# Side-chain recognition between a minibinder and a YbjN domain protein

The target was a bacterial YbjN domain-containing protein. Its binding site was a sheet bearing aromatic and acidic side chains, bordered by loops and a helical segment.

Target sequence: MLLTEAEIQQVLNQAQAAFPNLSNWEYNNEKNGEYFGFSIWGEFVINPNELMLRRFFITLDTYEDKWQGCLSIGQHSYLWSSADVGDAHLLDTEPSETLEEAITVLKAKMVELLAAFSVVV

Starting minibinder, 92 residues: GRPIGLYMDTERGVLLIGDRRFPLRNVREIEIEVQDDGVRIYVYDRNLDPDDPPSFFIAGADEQDARGLVRYLIRSRQRAPNVEPFPVRIRM

This is the structural model for those sequences.
């Protein structure tokens, strides 16, 4: 799904409002084969004092004219055989009809992930 | 299969896949094909035959892995200075 300029601005505003602590928001509004289209992402770091920063990305994109969210980790590298490590994805959402719903589901999954980590400490 | 590394070094302007190195300025397109038994990555380089591009097969990878790779490549490409944008495409 591709967006108009007005729709892109609406999505950017919506994403920034939903995730106010993320920075460096970027987007791409191109077809990437038959199913991919618009994608927007923002980033955050947990520890900005590290020599080599560990950046996390929240991505909201369209797939088959529906919205989905993704939480991922990146250090500007991608090791395919690290699929044994679960690849770059920490969380993916099921497709949603609206951006608002996709954001809501993504936030809920992120809370669940954090709660799980809290149990093991 | 055997582990295969894939890196886009945006500071040096190079894409590294396995033991191959592709200067980003030479990349025309990256195509990712989801196959029944894995994912295949094609690199279309300006200096190589477009009818026989280098390819790299990732056994056992699925559609979600391919989508994650597309996200990584698009994000990294947008952050590479002095590199003309090249398409990243996915094919099922």

None of these binders was made or assayed; all structures and outcomes were computed. Each step mutated the best binder so far, called the reference, and was judged against it.

## Step 1: Tyr7 to Arg

Tyr7, in the binder's first strand, rested against target Ser77. The predicted outcome of mutating it to Arg was essentially no change in binding. Arg7 only grazed target Gln75, and binder Arg79 lay near the like-charged target Arg55. The starting design remained the reference.

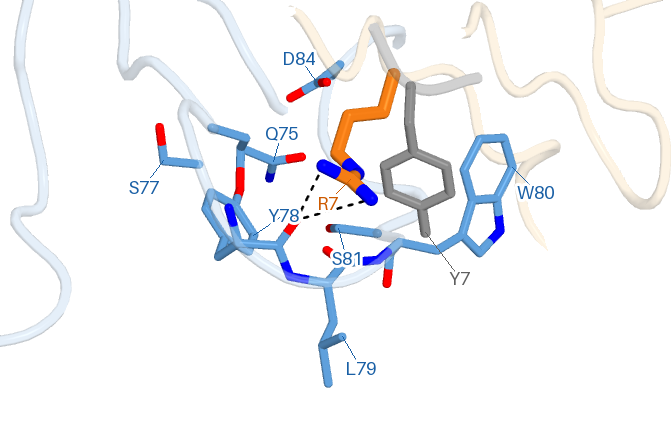
Tyr7 to Arg, with the old side chain gray, the new one orange, and target residues including Gln75, Ser77 and Trp80 blue. Dashes in these pictures mark polar contacts in a single prediction; the text counts only contacts that most of the models share.

## Step 2: Ile4 to Val

Binder loop residue Ile4 brushed target Trp80. Shortening it to Val basically left modelled binding as it was. Val4 made no persistent contact, suggesting that the original one mattered little, and was not kept.

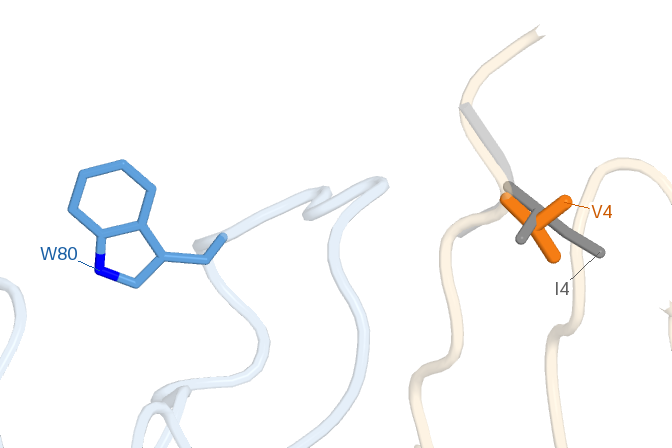
Ile4 to Val beside target Trp80.

## Step 3: Arg75 to Met

Arg75, on the binder's helix, lay against target Trp41 and Phe57. Predicted binding strength for the Met variant was lower than for the reference. No reliable pose emerged, but the loss may reflect the affinity of a guanidinium group for aromatic rings and acidic surroundings.

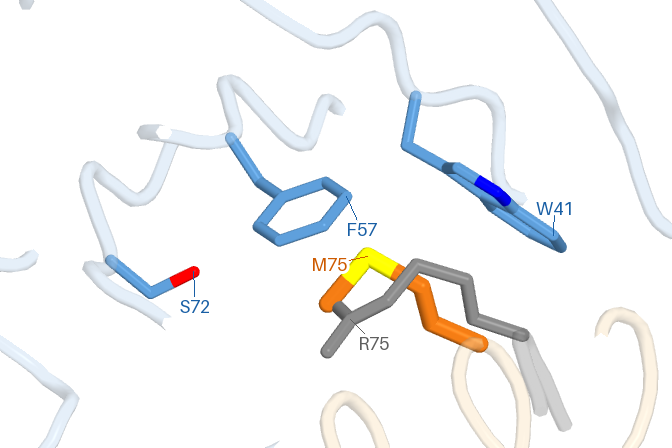
Arg75 to Met with target Trp41, Phe57 and Ser72.

## Step 4: Ile58 to Trp

Ile58, in the binder's sixth strand, had no lasting contact with the target. Trp here was predicted to strengthen the complex greatly, and this variant became the reference. Trp58 and binder Leu69 both met target Val85, while binder Tyr72 and the Leu6 backbone gained hydrogen bonds to target Gln75. The large indole probably filled a gap and settled the binder against these loops.

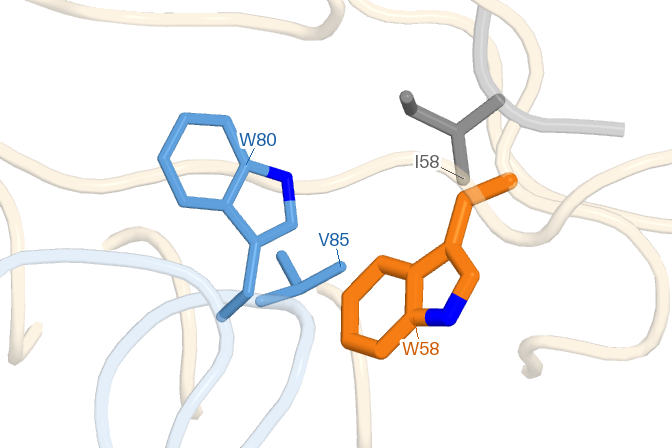
Ile58 to Trp near target Trp80 and Val85.

## Step 5: Val70 to Trp

Binder helix residue Val70 sat against target Phe36. The sequence containing Trp70 was computed to bind far more loosely and was set aside. It could not be placed with confidence, perhaps because the space was too small for an indole.

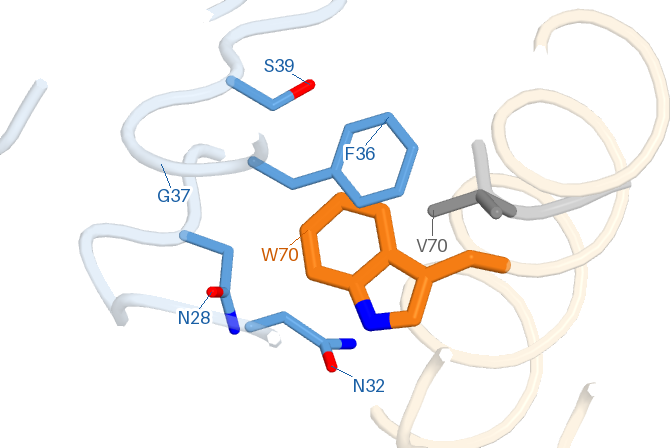
Val70 to Trp among target Asn28, Asn32 and Phe36.

## Step 6: Gln64 to Tyr, Tyr72 to His and Arg77 to His

Along the binder's helix, Gln64 skimmed target His89 and Asp92, and Arg77 hydrogen-bonded to target Asn32. Tyr72 hydrogen-bonded to target Gln75 and covered target Gly86 and Asp87. With Tyr64, His72 and His77 present, predicted binding was greatly diminished. No dependable structure resulted, and the loss could not be assigned to one mutation.

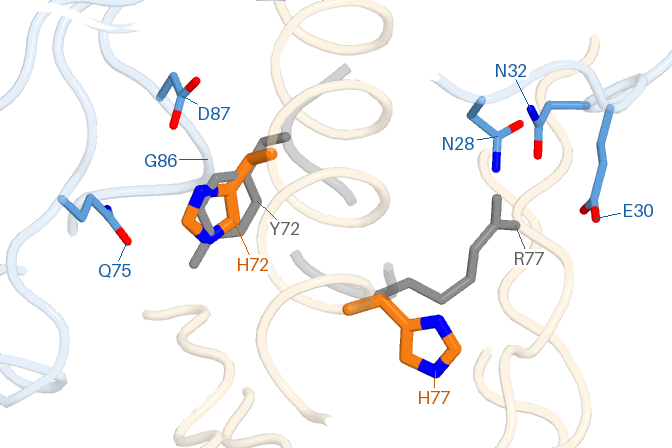
Tyr72 to His and Arg77 to His, with target Asn32, Gln75, Gly86 and Asp87.

## Step 7: Trp58 to Met

Binder Trp58 reached from its strand to target Val85. The computed outcome of mutating it to Met was a large loss of binding. Met still touched Val85, but hydrogen bonds from binder Leu6 to target Asp84 and from binder Arg77 to target Asn32 disappeared, with Arg77 pairing instead with target Glu30. A broad, rigid ring apparently supported this interface better than Met or Ile did.

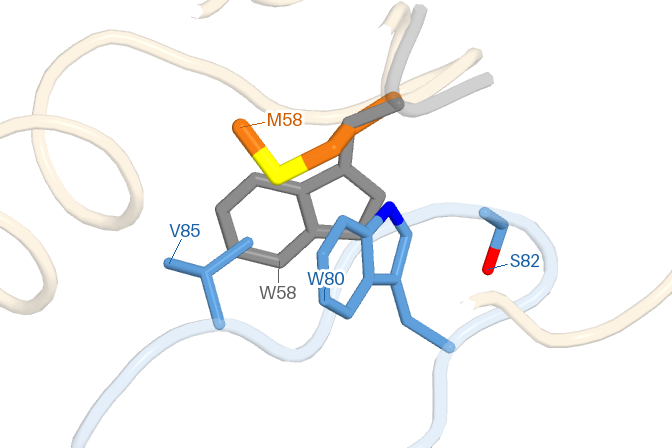
Trp58 to Met with target Trp80, Ser82 and Val85.

## Step 8: Pro85 to Trp

Pro85, in a binder loop, only just reached target Glu30. In essence, Trp left predicted binding where it stood. It lay against Glu30 and hydrogen-bonded to it, but these contacts brought no evident benefit, and Pro was retained.

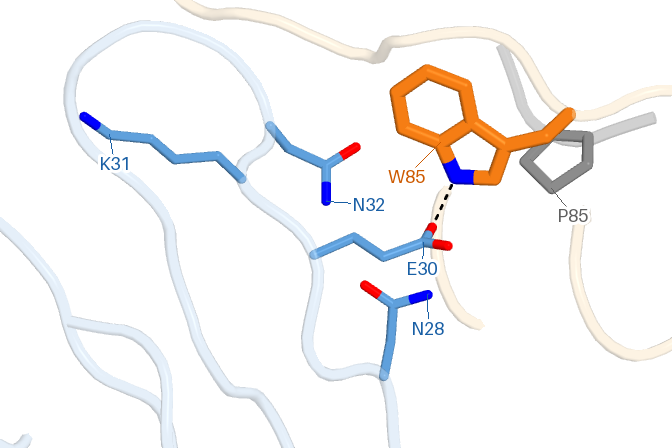
Pro85 to Trp near target Glu30, Lys31 and Asn32.

## Step 9: Tyr7 to Leu, Tyr72 to Gln and Phe86 to Trp

In the binder, strand residue Tyr7 and helix residue Tyr72 both engaged target Gln75, while loop residue Phe86 grazed target Asn32. Modelled binding for the variant with Leu7, Gln72 and Trp86 was far weaker than for the reference. Its pose was uncertain. Losing Tyr72 was a plausible cause, though this step did not isolate it.

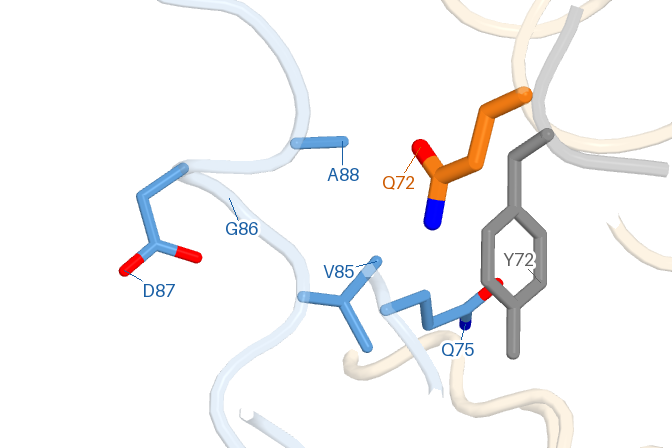
Tyr72 to Gln with target Gln75, Gly86 and Asp87.

## Step 10: Arg77 to Glu

Arg77 linked the binder's helix to target Asn32 through a hydrogen bond. Mutation to Glu was predicted to weaken the complex severely. No trustworthy pose was obtained, but the reversed charge may have been repelled by nearby target Glu30.

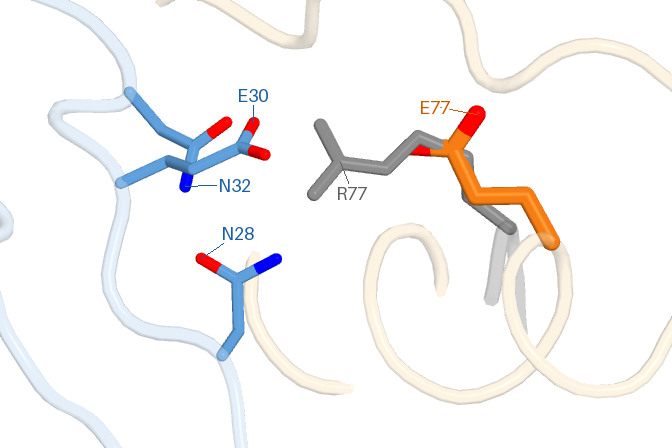
Arg77 to Glu with target Asn28, Glu30 and Asn32.

## Step 11: Gly68 to His

Gly68, in the binder's helix, made no consistent target contact. The sequence containing His68 was predicted to bind more tightly and became the reference. The imidazole rested on target His89 and hydrogen-bonded to target Asp92. These gains seemingly outweighed the contacts lost between binder Arg71 and target Cys70, and between binder Arg77 and target Asn32. Replacing glycine may also have steadied the helix.

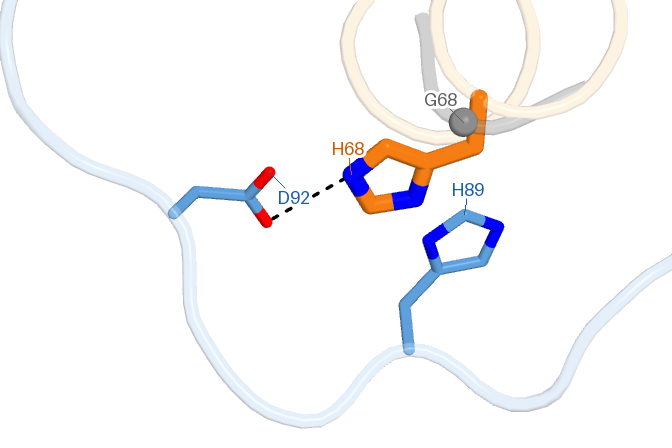
Gly68 to His beside target His89 and Asp92.

## Step 12: Glu63 to Arg

Binder helix residue Glu63 hydrogen-bonded to target Tyr63. With Arg in its place, computed binding appeared unaffected, and Glu stayed. Arg63 scarcely met the tyrosine and binder Ile74 left target Asn32, but a new salt bridge from binder Arg67 to target Asp61 may have compensated.

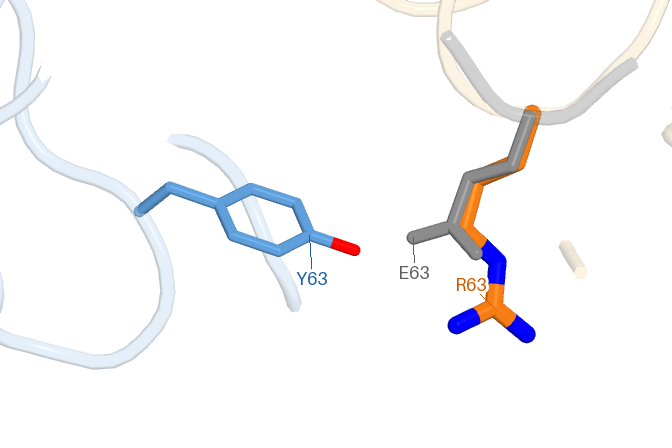
Binder Glu63 to Arg beside target Tyr63.

## Step 13: Tyr72 to Lys

From the binder's helix, Tyr72 hydrogen-bonded to target Gln75 and lay across target Gly86 and Asp87. The predicted outcome of Lys here was a large loss in target engagement. Although the variant had no well-defined pose, this single mutation suggested that a flexible cation could not replace the flat, hydroxyl-bearing ring.

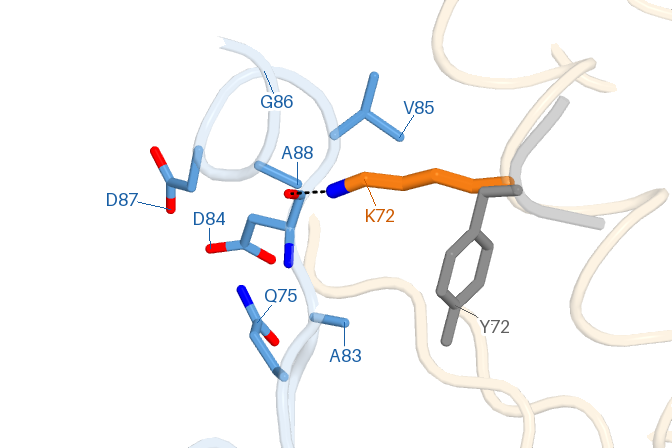
Tyr72 to Lys with target Gln75 and the loop from Ala83 to Ala88.

## Step 14: Leu6 to Gln

Leu6, in the binder's first strand, made backbone hydrogen bonds to target Gln75, Asp84 and Gly86 and nestled against target Val85. What Gln did was reduce predicted binding. It hardly reached Val85, and binder Pro3 and Tyr7 lost packing contacts, although binder Glu11 met target His76. A nonpolar side chain probably helped hold this strand in place.

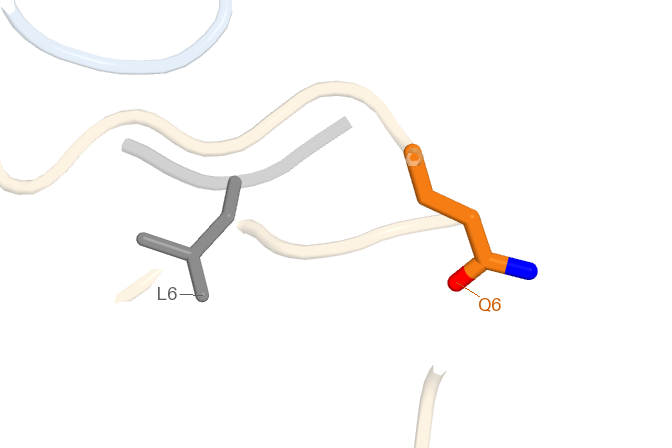
Leu6 to Gln, with the previous binder superimposed on the new pose.

## Step 15: Met8 to Phe, Val70 to Leu and Ile74 to Val

Binder strand residue Met8 brushed target Gln75 and His76. On the helix, Val70 touched target Phe36, and Ile74 touched target Asn28, Asn32 and Trp41. Predicted binding strength with Phe8, Leu70 and Val74 was higher, making this variant the reference.

Leu70 spanned target Asn32 and Phe36, Val74 retained target Asn28 and Trp41, and Phe8 remained peripheral. Binder Tyr7 reached target Trp80, and binder His68 and Arg77 gained hydrogen bonds to target His89 and Asn28, respectively. Binder Trp58 and Leu69 lost contact with target Val85. Redistributing bulk may have improved the helix's fit, but no single mutation could be credited.

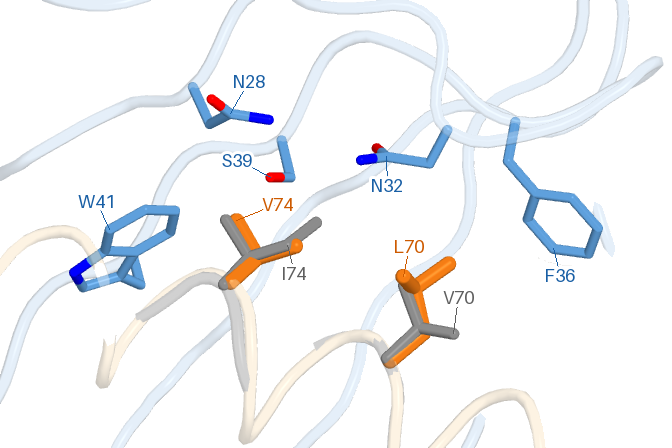
Val70 to Leu and Ile74 to Val, with target Asn28, Asn32, Phe36 and Trp41.

## Step 16: Tyr72 to Thr

Binder Tyr72 still hydrogen-bonded to target Gln75 and covered target Gly86. Thr at this helix position was expected to weaken the complex greatly. It made only glancing contacts, and hydrogen bonds from binder Leu6 to target Gln75 and from binder His68 to target His89 vanished. A hydroxyl apparently did not suffice without the ring's reach and surface.

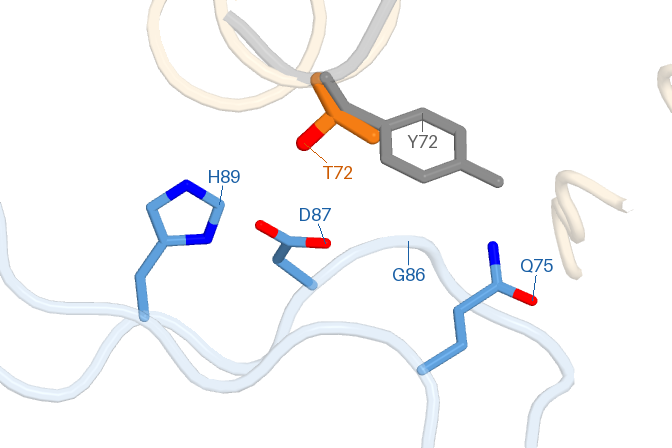
Tyr72 to Thr with target Gln75, Gly86, Asp87 and His89.

## Step 17: Leu16 to Phe, Arg71 to Ile and Arg79 to Tyr

Leu16, in the binder's second strand, touched target Trp80. On the helix, Arg71 formed salt bridges with target Asp61 and Asp92, as did Arg79 with target Glu26 and Glu43. The sequence containing Phe16, Ile71 and Tyr79 was modelled as binding more loosely and was not kept. Phe16 lost Trp80, while Ile71 and Tyr79 merely leaned on target Thr59 and Glu26, respectively. The missing salt bridges probably contributed, despite a new one between binder Arg67 and target Asp61, but the effects were not separated.

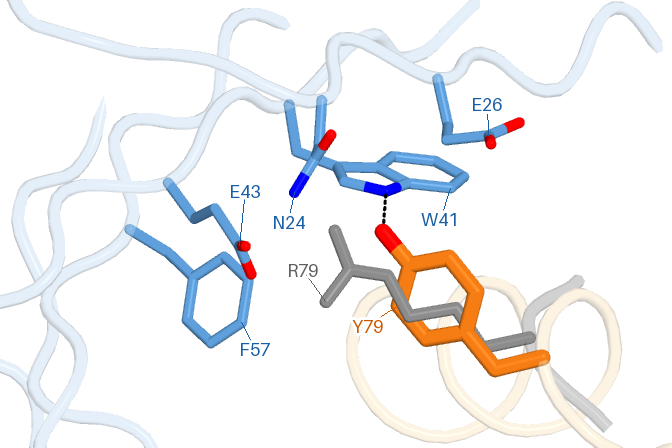
Arg79 to Tyr with target Glu26, Glu43 and Phe57.

## The best design and the target's preferences

The step 15 variant ranked highest, with predicted binding far stronger than at the start. It carried Met8 to Phe, Ile58 to Trp, Gly68 to His, Val70 to Leu and Ile74 to Val.

Final sequence: GRPIGLYFDTERGVLLIGDRRFPLRNVREIEIEVQDDGVRIYVYDRNLDPDDPPSFFWAGADEQDARHLLRYLVRSRQRAPNVEPFPVRIRM

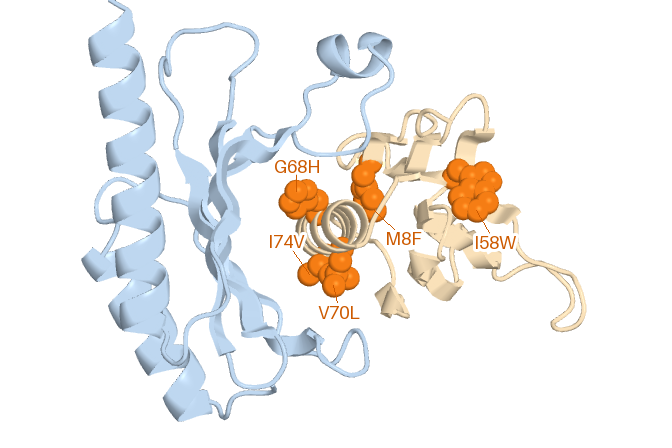
The final complex, with the target pale blue, the binder pale orange, and side chains that differ from the start as orange spheres.

The predictions favored a binder helix whose arginines, at 71, 75, 77 and 79, met the target's carboxylates and aromatic rings. On that helix they also favored Tyr72 against target Gln75 and Gly86, His68 beside target His89 and Asp92, and modest aliphatic side chains at 70 and 74, facing target Phe36 and Trp41. Elsewhere in the binder they preferred nonpolar Leu6, with its backbone bonded to the target's loops, and bulky Trp58, although its direct contact did not persist in the final model.

The predictions argued against replacing binder Tyr72 or Trp58, removing the charge at 75, reversing it at 77, crowding position 70 with Trp, or making position 6 polar. The single mutations tried at binder positions 4, 7, 63 and 85 made little computed difference.